# Editing a nanobody against a Cyanobacteriota acyltransferase

Target, an acyltransferase from Cyanobacteriota: MRYQISCPGLPLAVYREVAAHLRQVTGVKADLLPQTSQQFDYNQSQVGGLWIEYGETADKVERERVKQILSYYQNRYGAWEEDTSDGEPQLT

Starting nanobody, numbered sequentially along the chain: QVQLVESGGGLVQAGGSLRLSCAASGRTDSINRVGWFRQAPGKERESVAAINWRNGRTHYADSVKGRFTISRDNSKNTVYLQMNSLKPEDTAVYYCAALERFSGSRFEDYAYWGQGTQVTVSS

Modelled complex:
Amino acid sequence: MRYQISCPGLPLAVYREVAAHLRQVTGVKADLLPQTSQQFDYNQSQVGGLWIEYGETADKVERERVKQILSYYQNRYGAWEEDTSDGEPQLT
Amino acid sequence: QVQLVESGGGLVQAGGSLRLSCAASGRTDSINRVGWFRQAPGKERESVAAINWRNGRTHYADSVKGRFTISRDNSKNTVYLQMNSLKPEDTAVYYCAALERFSGSRFEDYAYWGQGTQVTVSS
Repeated sequence: MRYQISCPGLPLAVYREVAAHLRQVTGVKADLLPQTSQQFDYNQSQVGGLWIEYGETADKVERERVKQILSYYQNRYGAWEEDTSDGEPQLT
Repeated sequence: QVQLVESGGGLVQAGGSLRLSCAASGRTDSINRVGWFRQAPGKERESVAAINWRNGRTHYADSVKGRFTISRDNSKNTVYLQMNSLKPEDTAVYYCAALERFSGSRFEDYAYWGQGTQVTVSS
């Protein structure tokens, strides 16, 4: 199942770099999310974020590698915000 | 590794109040969200409330809205569940659980669970 992350103001080139690194991890899929606003906002990124999905072959080691990649970019560019649908807690 | 310990359960009459605590220790900087769950005998475990560790945003099951409040002490690694206007149907074992950052967003993605604390609401 997918989850989404974003970093306000992160450049498109950096989002592409992050996605490329994540895709190199076995069993991990990732790609950019389009900006969802219908109106342009020059103070915001043109990319709405990234989605990430762990497949069957992405176990503990691969998931830890993803966390390490994301921590690297967080330290350089700012905190990742996770869209976990913080509304109601998710049930299976 | 994150360890969670619940406390504060007990017996209370209907209409009463109780406050549960969930003390987190270990790598608490890796936590994204803490949730309270409950399980009555013979029923499936259900979500009650959750708090985002990073931004403090809260969410509640419909059955507890307006009666229960989840909160976190900013200076501590402790999450609280204030339960007011308790009803007999709130009787259950209450668990806290933690969702790590970058682990997903679903119930099965919660990796750390406390041992549970019993809440019994008598008529």

All structures and outcomes described here were computed, and none was measured in an experiment.

## Round 1: Ile51→Leu, Thr58→Tyr, Arg106→Glu

Upon these edits, the complex was predicted to form more readily, and the variant became the current lead. In the binder's CDR3, Glu106 rested against target Met1 as arginine had, so an acid may suit that spot better. Neither CDR2 position, 51 or 58, made steady contact before or after, and no single edit could be credited.

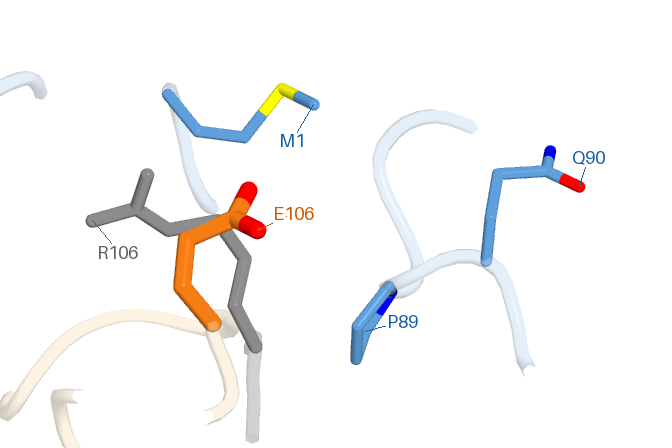
Arg106→Glu, with the old side chain gray, the new one orange, and target Met1, Pro89 and Gln90 blue. These views use one predicted model apiece and draw its polar contacts as dashes; a bond that most other predictions lack is treated as absent in the text.

## Round 2: Arg33→Tyr, Arg101→Phe, Gly104→Glu

Carrying these edits, the nanobody was expected to bind far more weakly than the current lead, and it could not be placed reliably. In CDR3, Arg101 had formed a salt bridge with target Glu82 and a hydrogen bond to the target's Trp80 backbone. A phenylalanine side chain can make neither. Binder Arg33 and Gly104 had only grazed the target.

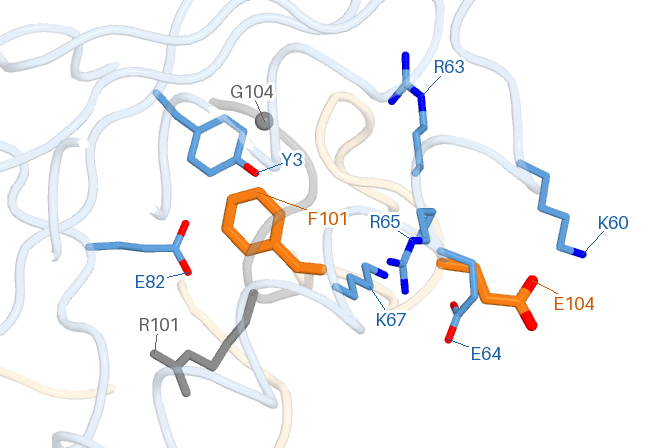
Arg101→Phe and Gly104→Glu, overlaid on the earlier pose, with target Tyr3, Arg63, Lys67 and Glu82.

## Round 3: Asn52→His, Glu108→Lys

This variant was modelled to associate more readily and became the current lead. Where Asn52 had made only glancing contact, His52 lay against target Thr84 and Asp86, hydrogen-bonding to the latter. The binder shifted, and its Asn55 and Arg57 gained hydrogen bonds to the same loop. Position 108, previously without steady contact, bonded to the target's Tyr54 backbone, though its positive charge sat near target Arg63.

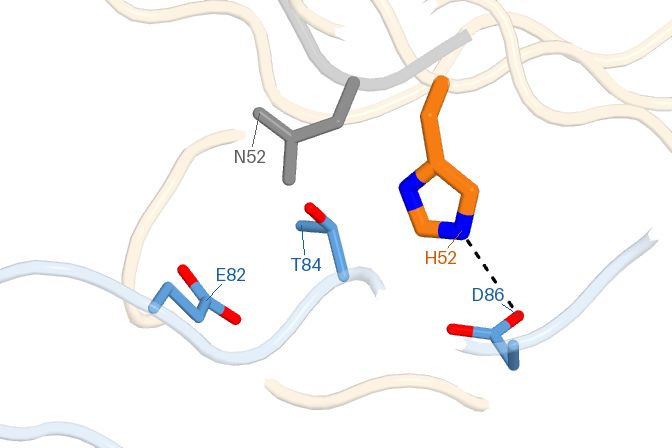
Asn52→His with target Glu82, Thr84 and Asp86.

## Round 4: Leu51→Val, Gly56→Lys, Arg57→Lys

Predicted binding deteriorated sharply after these CDR2 edits. Arg57 had stretched along the target loop, bonding to its Ser85 and Gly87 backbone. In the shifted pose, Lys57 merely brushed target Asp83, suggesting that charge alone could not replace arginine's several hydrogen-bond donors. Position 56 lost its backbone bond to target Gln90, and position 51 its faint contact there.

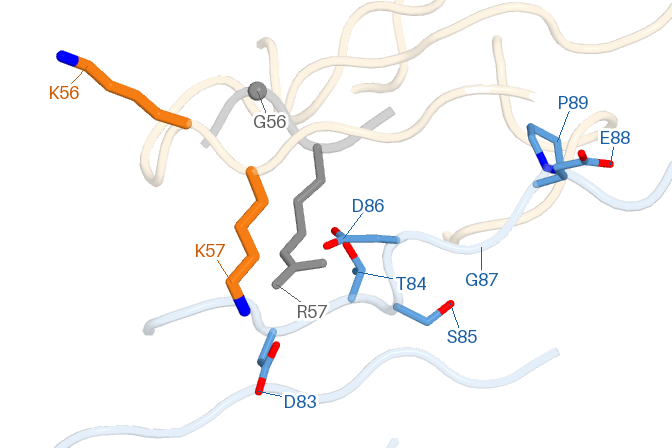
Arg57→Lys and Gly56→Lys with target Asp83 through Pro89.

## Round 5: Phe102→Tyr, Gly104→Leu

After these CDR3 edits, computed affinity was much lower, with no dependable pose. Phe102 had nestled among target Tyr3, Ile5, Leu70 and Trp80, a largely hydrophobic site where a hydroxyl might be costly to bury. Leucine may also have crowded target Tyr3 and Tyr54, which Gly104 had skimmed.

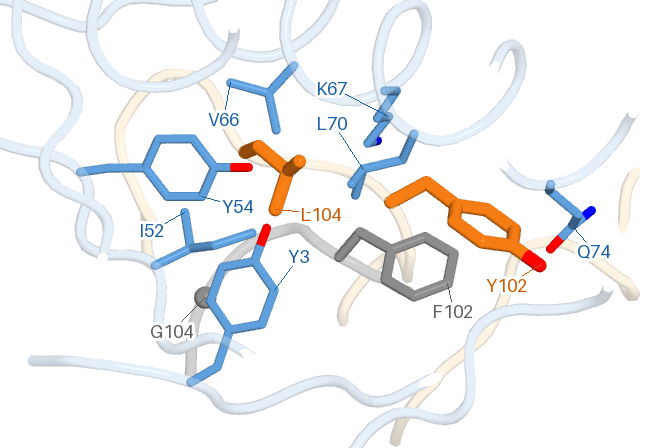
Phe102→Tyr and Gly104→Leu, overlaid on the earlier pose, with target Tyr3, Tyr54 and Leu70.

## Round 6: Asn32→Pro, Asn55→Thr

These edits greatly reduced predicted binding and left the pose uncertain. Asn32 in CDR1 had hydrogen-bonded to target Glu82, and Asn55 in CDR2 to both backbone and side chain of target Thr84. Proline has no donor, and threonine may have lacked the reach.

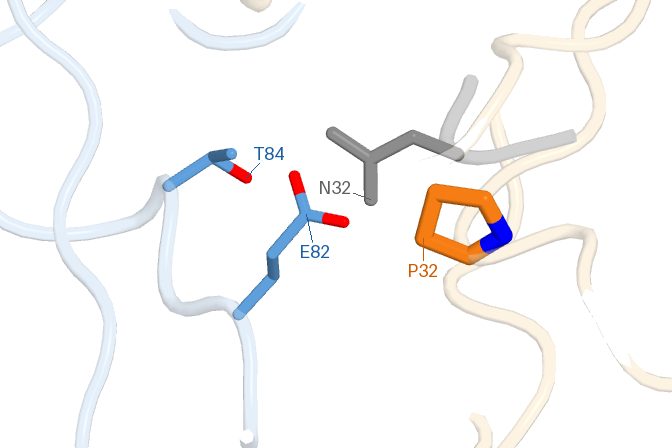
Asn32→Pro with target Glu82 and Thr84.

## Round 7: Gly56→Arg, Arg57→Ile, Asp109→Glu

Upon these edits, the complex was predicted to form far less readily, and no trustworthy pose emerged. Isoleucine could not offer Arg57's side-chain hydrogen bonds to the target loop. Glu109 kept its charge, but its extra length may have disturbed CDR3's salt bridge with target Arg63.

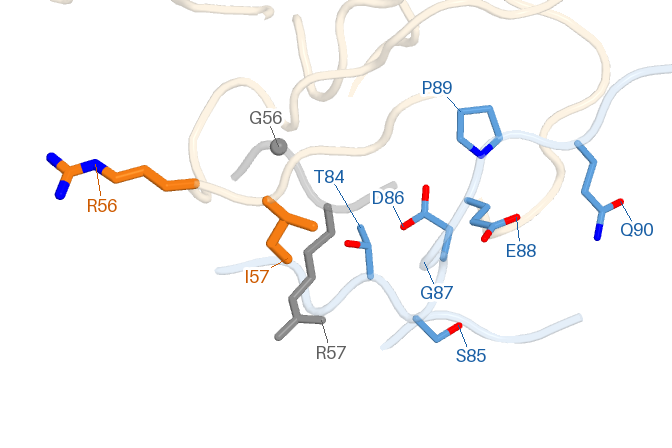
Arg57→Ile and Gly56→Arg with target Thr84 through Gln90.

## Round 8: His52→Asn, Glu106→Arg

With these two reversions, the nanobody was expected to be a much weaker binder than the current lead. Asn52 lost histidine's hold on target Thr84 and Asp86, and as the pose moved, binder Asn55 and Arg57 lost hydrogen bonds too. Arg106 still touched target Met1 but lacked the bond to its backbone that Glu106 made in the current lead.

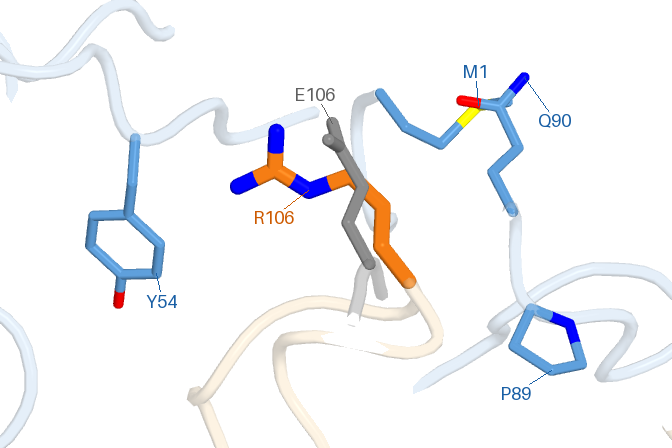
Glu106→Arg with target Met1, Tyr54, Pro89 and Gln90.

## Round 9: Asn55→Leu, Gly56→Arg, Asp109→Gly

This variant was modelled to associate far less readily, without a reliable placement. Leucine removed the amide that had bonded to target Thr84, and glycine removed the carboxylate paired with target Arg63. Either loss, or the bulky Arg56, could have contributed.

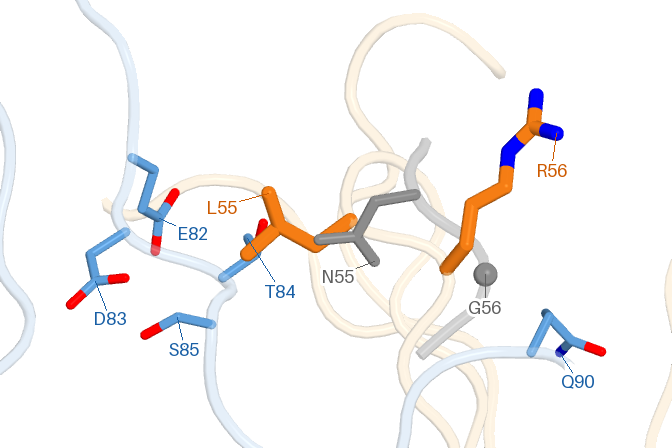
Asn55→Leu and Gly56→Arg, overlaid on the earlier pose, with target Thr84, Ser85 and Gln90.

## Round 10: His52→Asn, Asn55→Ser, Tyr58→Thr

Computed binding deteriorated after these CDR2 edits. In the current lead, Tyr58 had paired backbones with target Glu88 and lain along target Pro89 and Gln90, whereas Thr58 made no lasting contact. Ser55 lost the bonds to target Thr84. The binder shifted, with Asn52 bonding to the target's Glu82 backbone and Arg57 pairing with target Asp83, apparently an inadequate exchange.

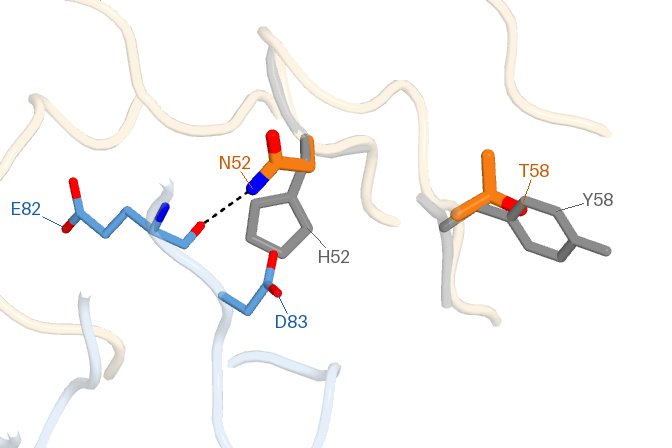
Tyr58→Thr and His52→Asn, with the old binder overlaid on the new pose, beside target Glu82 and Asp83.

## Round 11: His52→Trp, Glu100→Asp, Phe102→Tyr

After these edits, predicted affinity was far lower, and the pose was unresolved. Tryptophan may have been too large beside target Asp86, aspartate too short for Glu100's salt bridge with target Lys67, or tyrosine too polar for Phe102's site. These possibilities could not be separated.

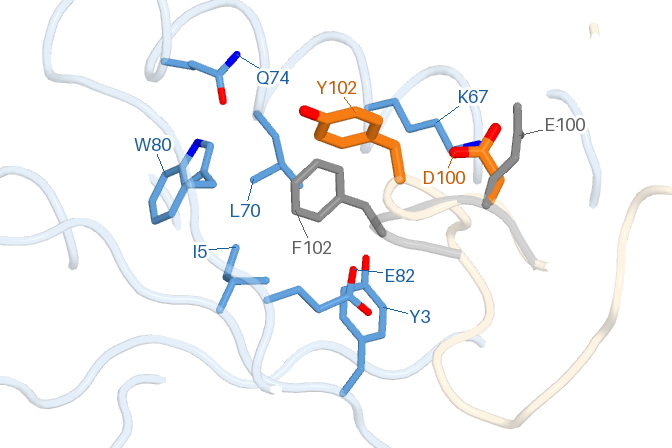
Phe102→Tyr and Glu100→Asp, overlaid on the earlier pose, with target Tyr3, Lys67, Leu70 and Trp80.

## Round 12: Val34→Ile, Gly56→Leu, Phe107→Glu

These edits improved predicted binding, and the variant became the current lead. Leu56 kept glycine's backbone bond to target Gln90 and added packing against that residue, a plausible source of the gain. Binder positions 34 and 107 had no steady contact before or after, though indirect effects remained possible.

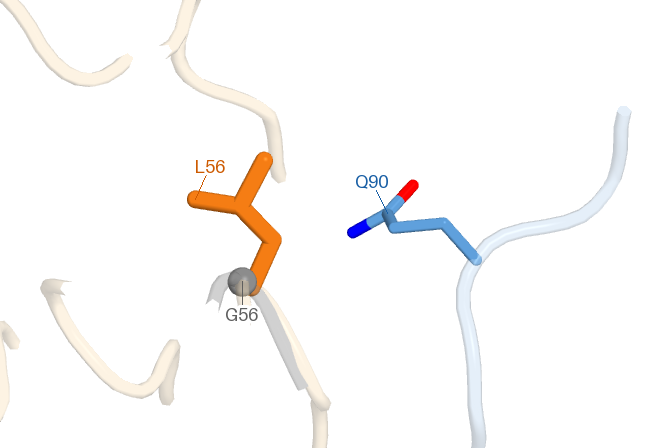
Gly56→Leu with target Gln90.

## Round 13: Arg54→Ser, Leu56→Asp, Ser103→Glu

Upon these edits, the modelled complex formed less readily. In CDR3, Glu103 replaced serine's hydrogen bond to target Lys67 with salt bridges to target Arg63 and Lys67. Asp56 retained leucine's contacts, and Ser54 newly grazed target Thr84. However, His52 and Arg57 lost some loop contacts while Arg57 gained others, so the contacts did not clearly explain the decline.

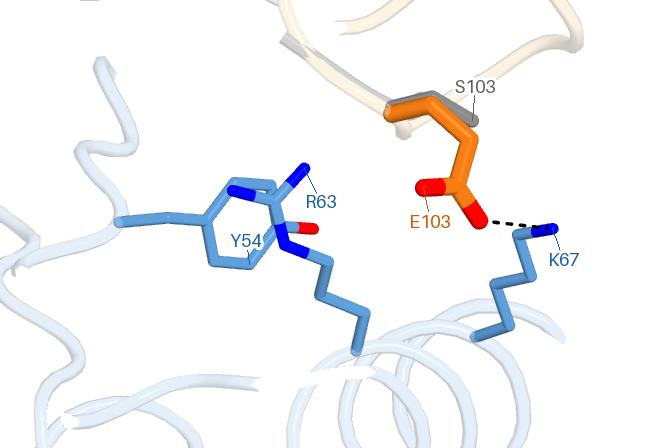
Ser103→Glu with target Tyr54, Arg63 and Lys67.

## Round 14: Leu56→Ile, Phe102→Tyr, Gly104→Arg

Carrying these edits, the nanobody was predicted to bind much more weakly, with no convincing pose. Tyrosine again added a hydroxyl at a hydrophobic site, while arginine replaced a glycine lying close to target Tyr3 and Tyr54. Isoleucine's branching may also have altered packing against target Gln90.

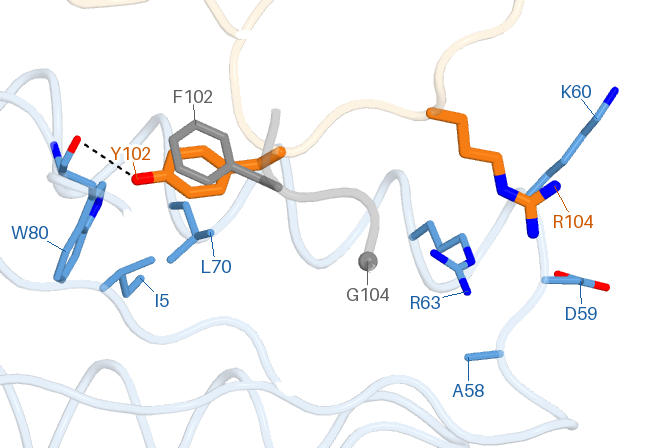
Phe102→Tyr and Gly104→Arg with target Ile5, Arg63, Leu70 and Trp80.

## Round 15: Glu100→Asp, Gly104→Leu, Asp109→Leu

This variant was expected to associate far less readily and could not be positioned with confidence. Both CDR3 salt bridges were put at risk, since the partner of target Lys67 was shortened and that of target Arg63 lost its charge. Bulk at binder position 104 may have added to the cost.

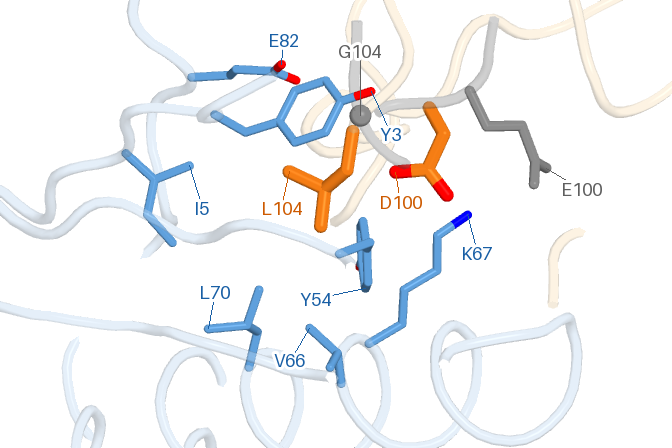
Gly104→Leu and Glu100→Asp with target Tyr3, Tyr54 and Lys67.

## Round 16: Asn55→Ser, Arg57→Leu, Glu106→Tyr

Modelled binding deteriorated steeply after these edits, leaving no reliable pose. All three replaced residues had made hydrogen bonds: Asn55 to target Thr84, Arg57 to the target backbone from Ser85 to Gly87, and Glu106 to the backbone of target Met1. The replacements probably could not sustain that network.

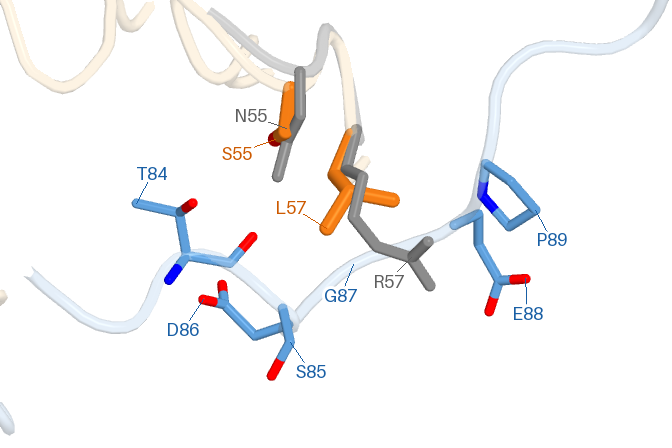
Arg57→Leu and Asn55→Ser, overlaid on the earlier pose, with target Thr84 through Pro89.

## Round 17: His52→Asn, Tyr58→Thr

After these reversions, computed affinity was lower than the current lead's. Asn52 lost the bond to target Asp86 and scarcely reached target Thr84. Thr58 kept the backbone pairing with target Glu88 and added a hydrogen bond, but no longer packed against it. Binder Leu56 also lost its bond to target Gln90, suggesting that one or both rings had helped seat CDR2.

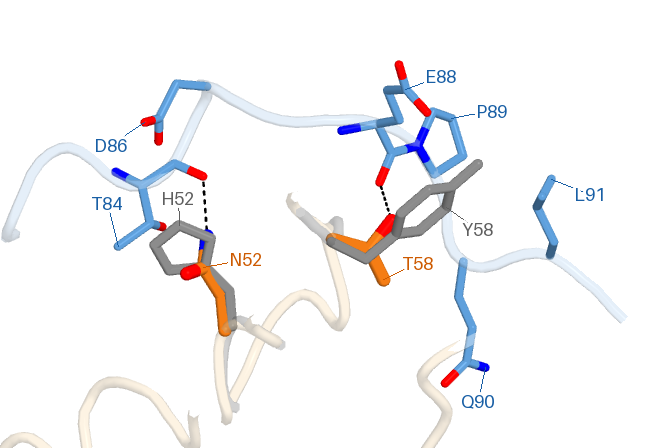
Tyr58→Thr and His52→Asn with target Thr84, Asp86, Glu88 and Gln90.

## The resulting design

The best design came from round 12 and was predicted to bind far better than the starting nanobody. It carried Val34→Ile, Ile51→Leu, Asn52→His, Gly56→Leu, Thr58→Tyr, Arg106→Glu, Phe107→Glu and Glu108→Lys.

Its sequence: QVQLVESGGGLVQAGGSLRLSCAASGRTDSINRIGWFRQAPGKERESVAALHWRNLRYHYADSVKGRFTISRDNSKNTVYLQMNSLKPEDTAVYYCAALERFSGSEEKDYAYWGQGTQVTVSS

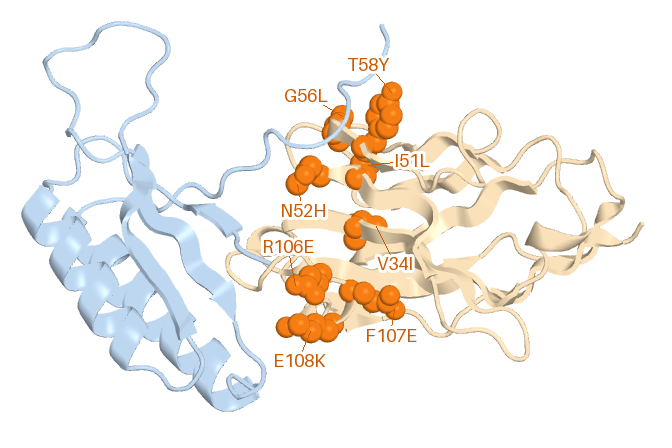
The whole final complex, with the target pale blue, the binder pale orange and the changed side chains as orange spheres.

## What this target wants from a binder

The predictions favored a two-part interface, modelled with moderate confidence. In CDR3, they favored a nonpolar ring, Phe102, against target Tyr3, Ile5, Leu70 and Trp80, with a small Gly104 nearby. The acids Glu100, Asp109 and Glu106 met target Lys67, Arg63 and Met1, respectively.

In CDR2, they favored side chains that followed the target loop from Thr84 to Gln90. His52, Asn55 and Arg57 supplied hydrogen bonds, while Leu56 and Tyr58 combined packing with backbone bonds.

The predictions disfavored variants with tyrosine at binder position 102, bulk at 104, altered acids at 100 or 109, or replacements for His52, Asn55 or Arg57. Because edits always came in groups, each of these preferences remains an inference.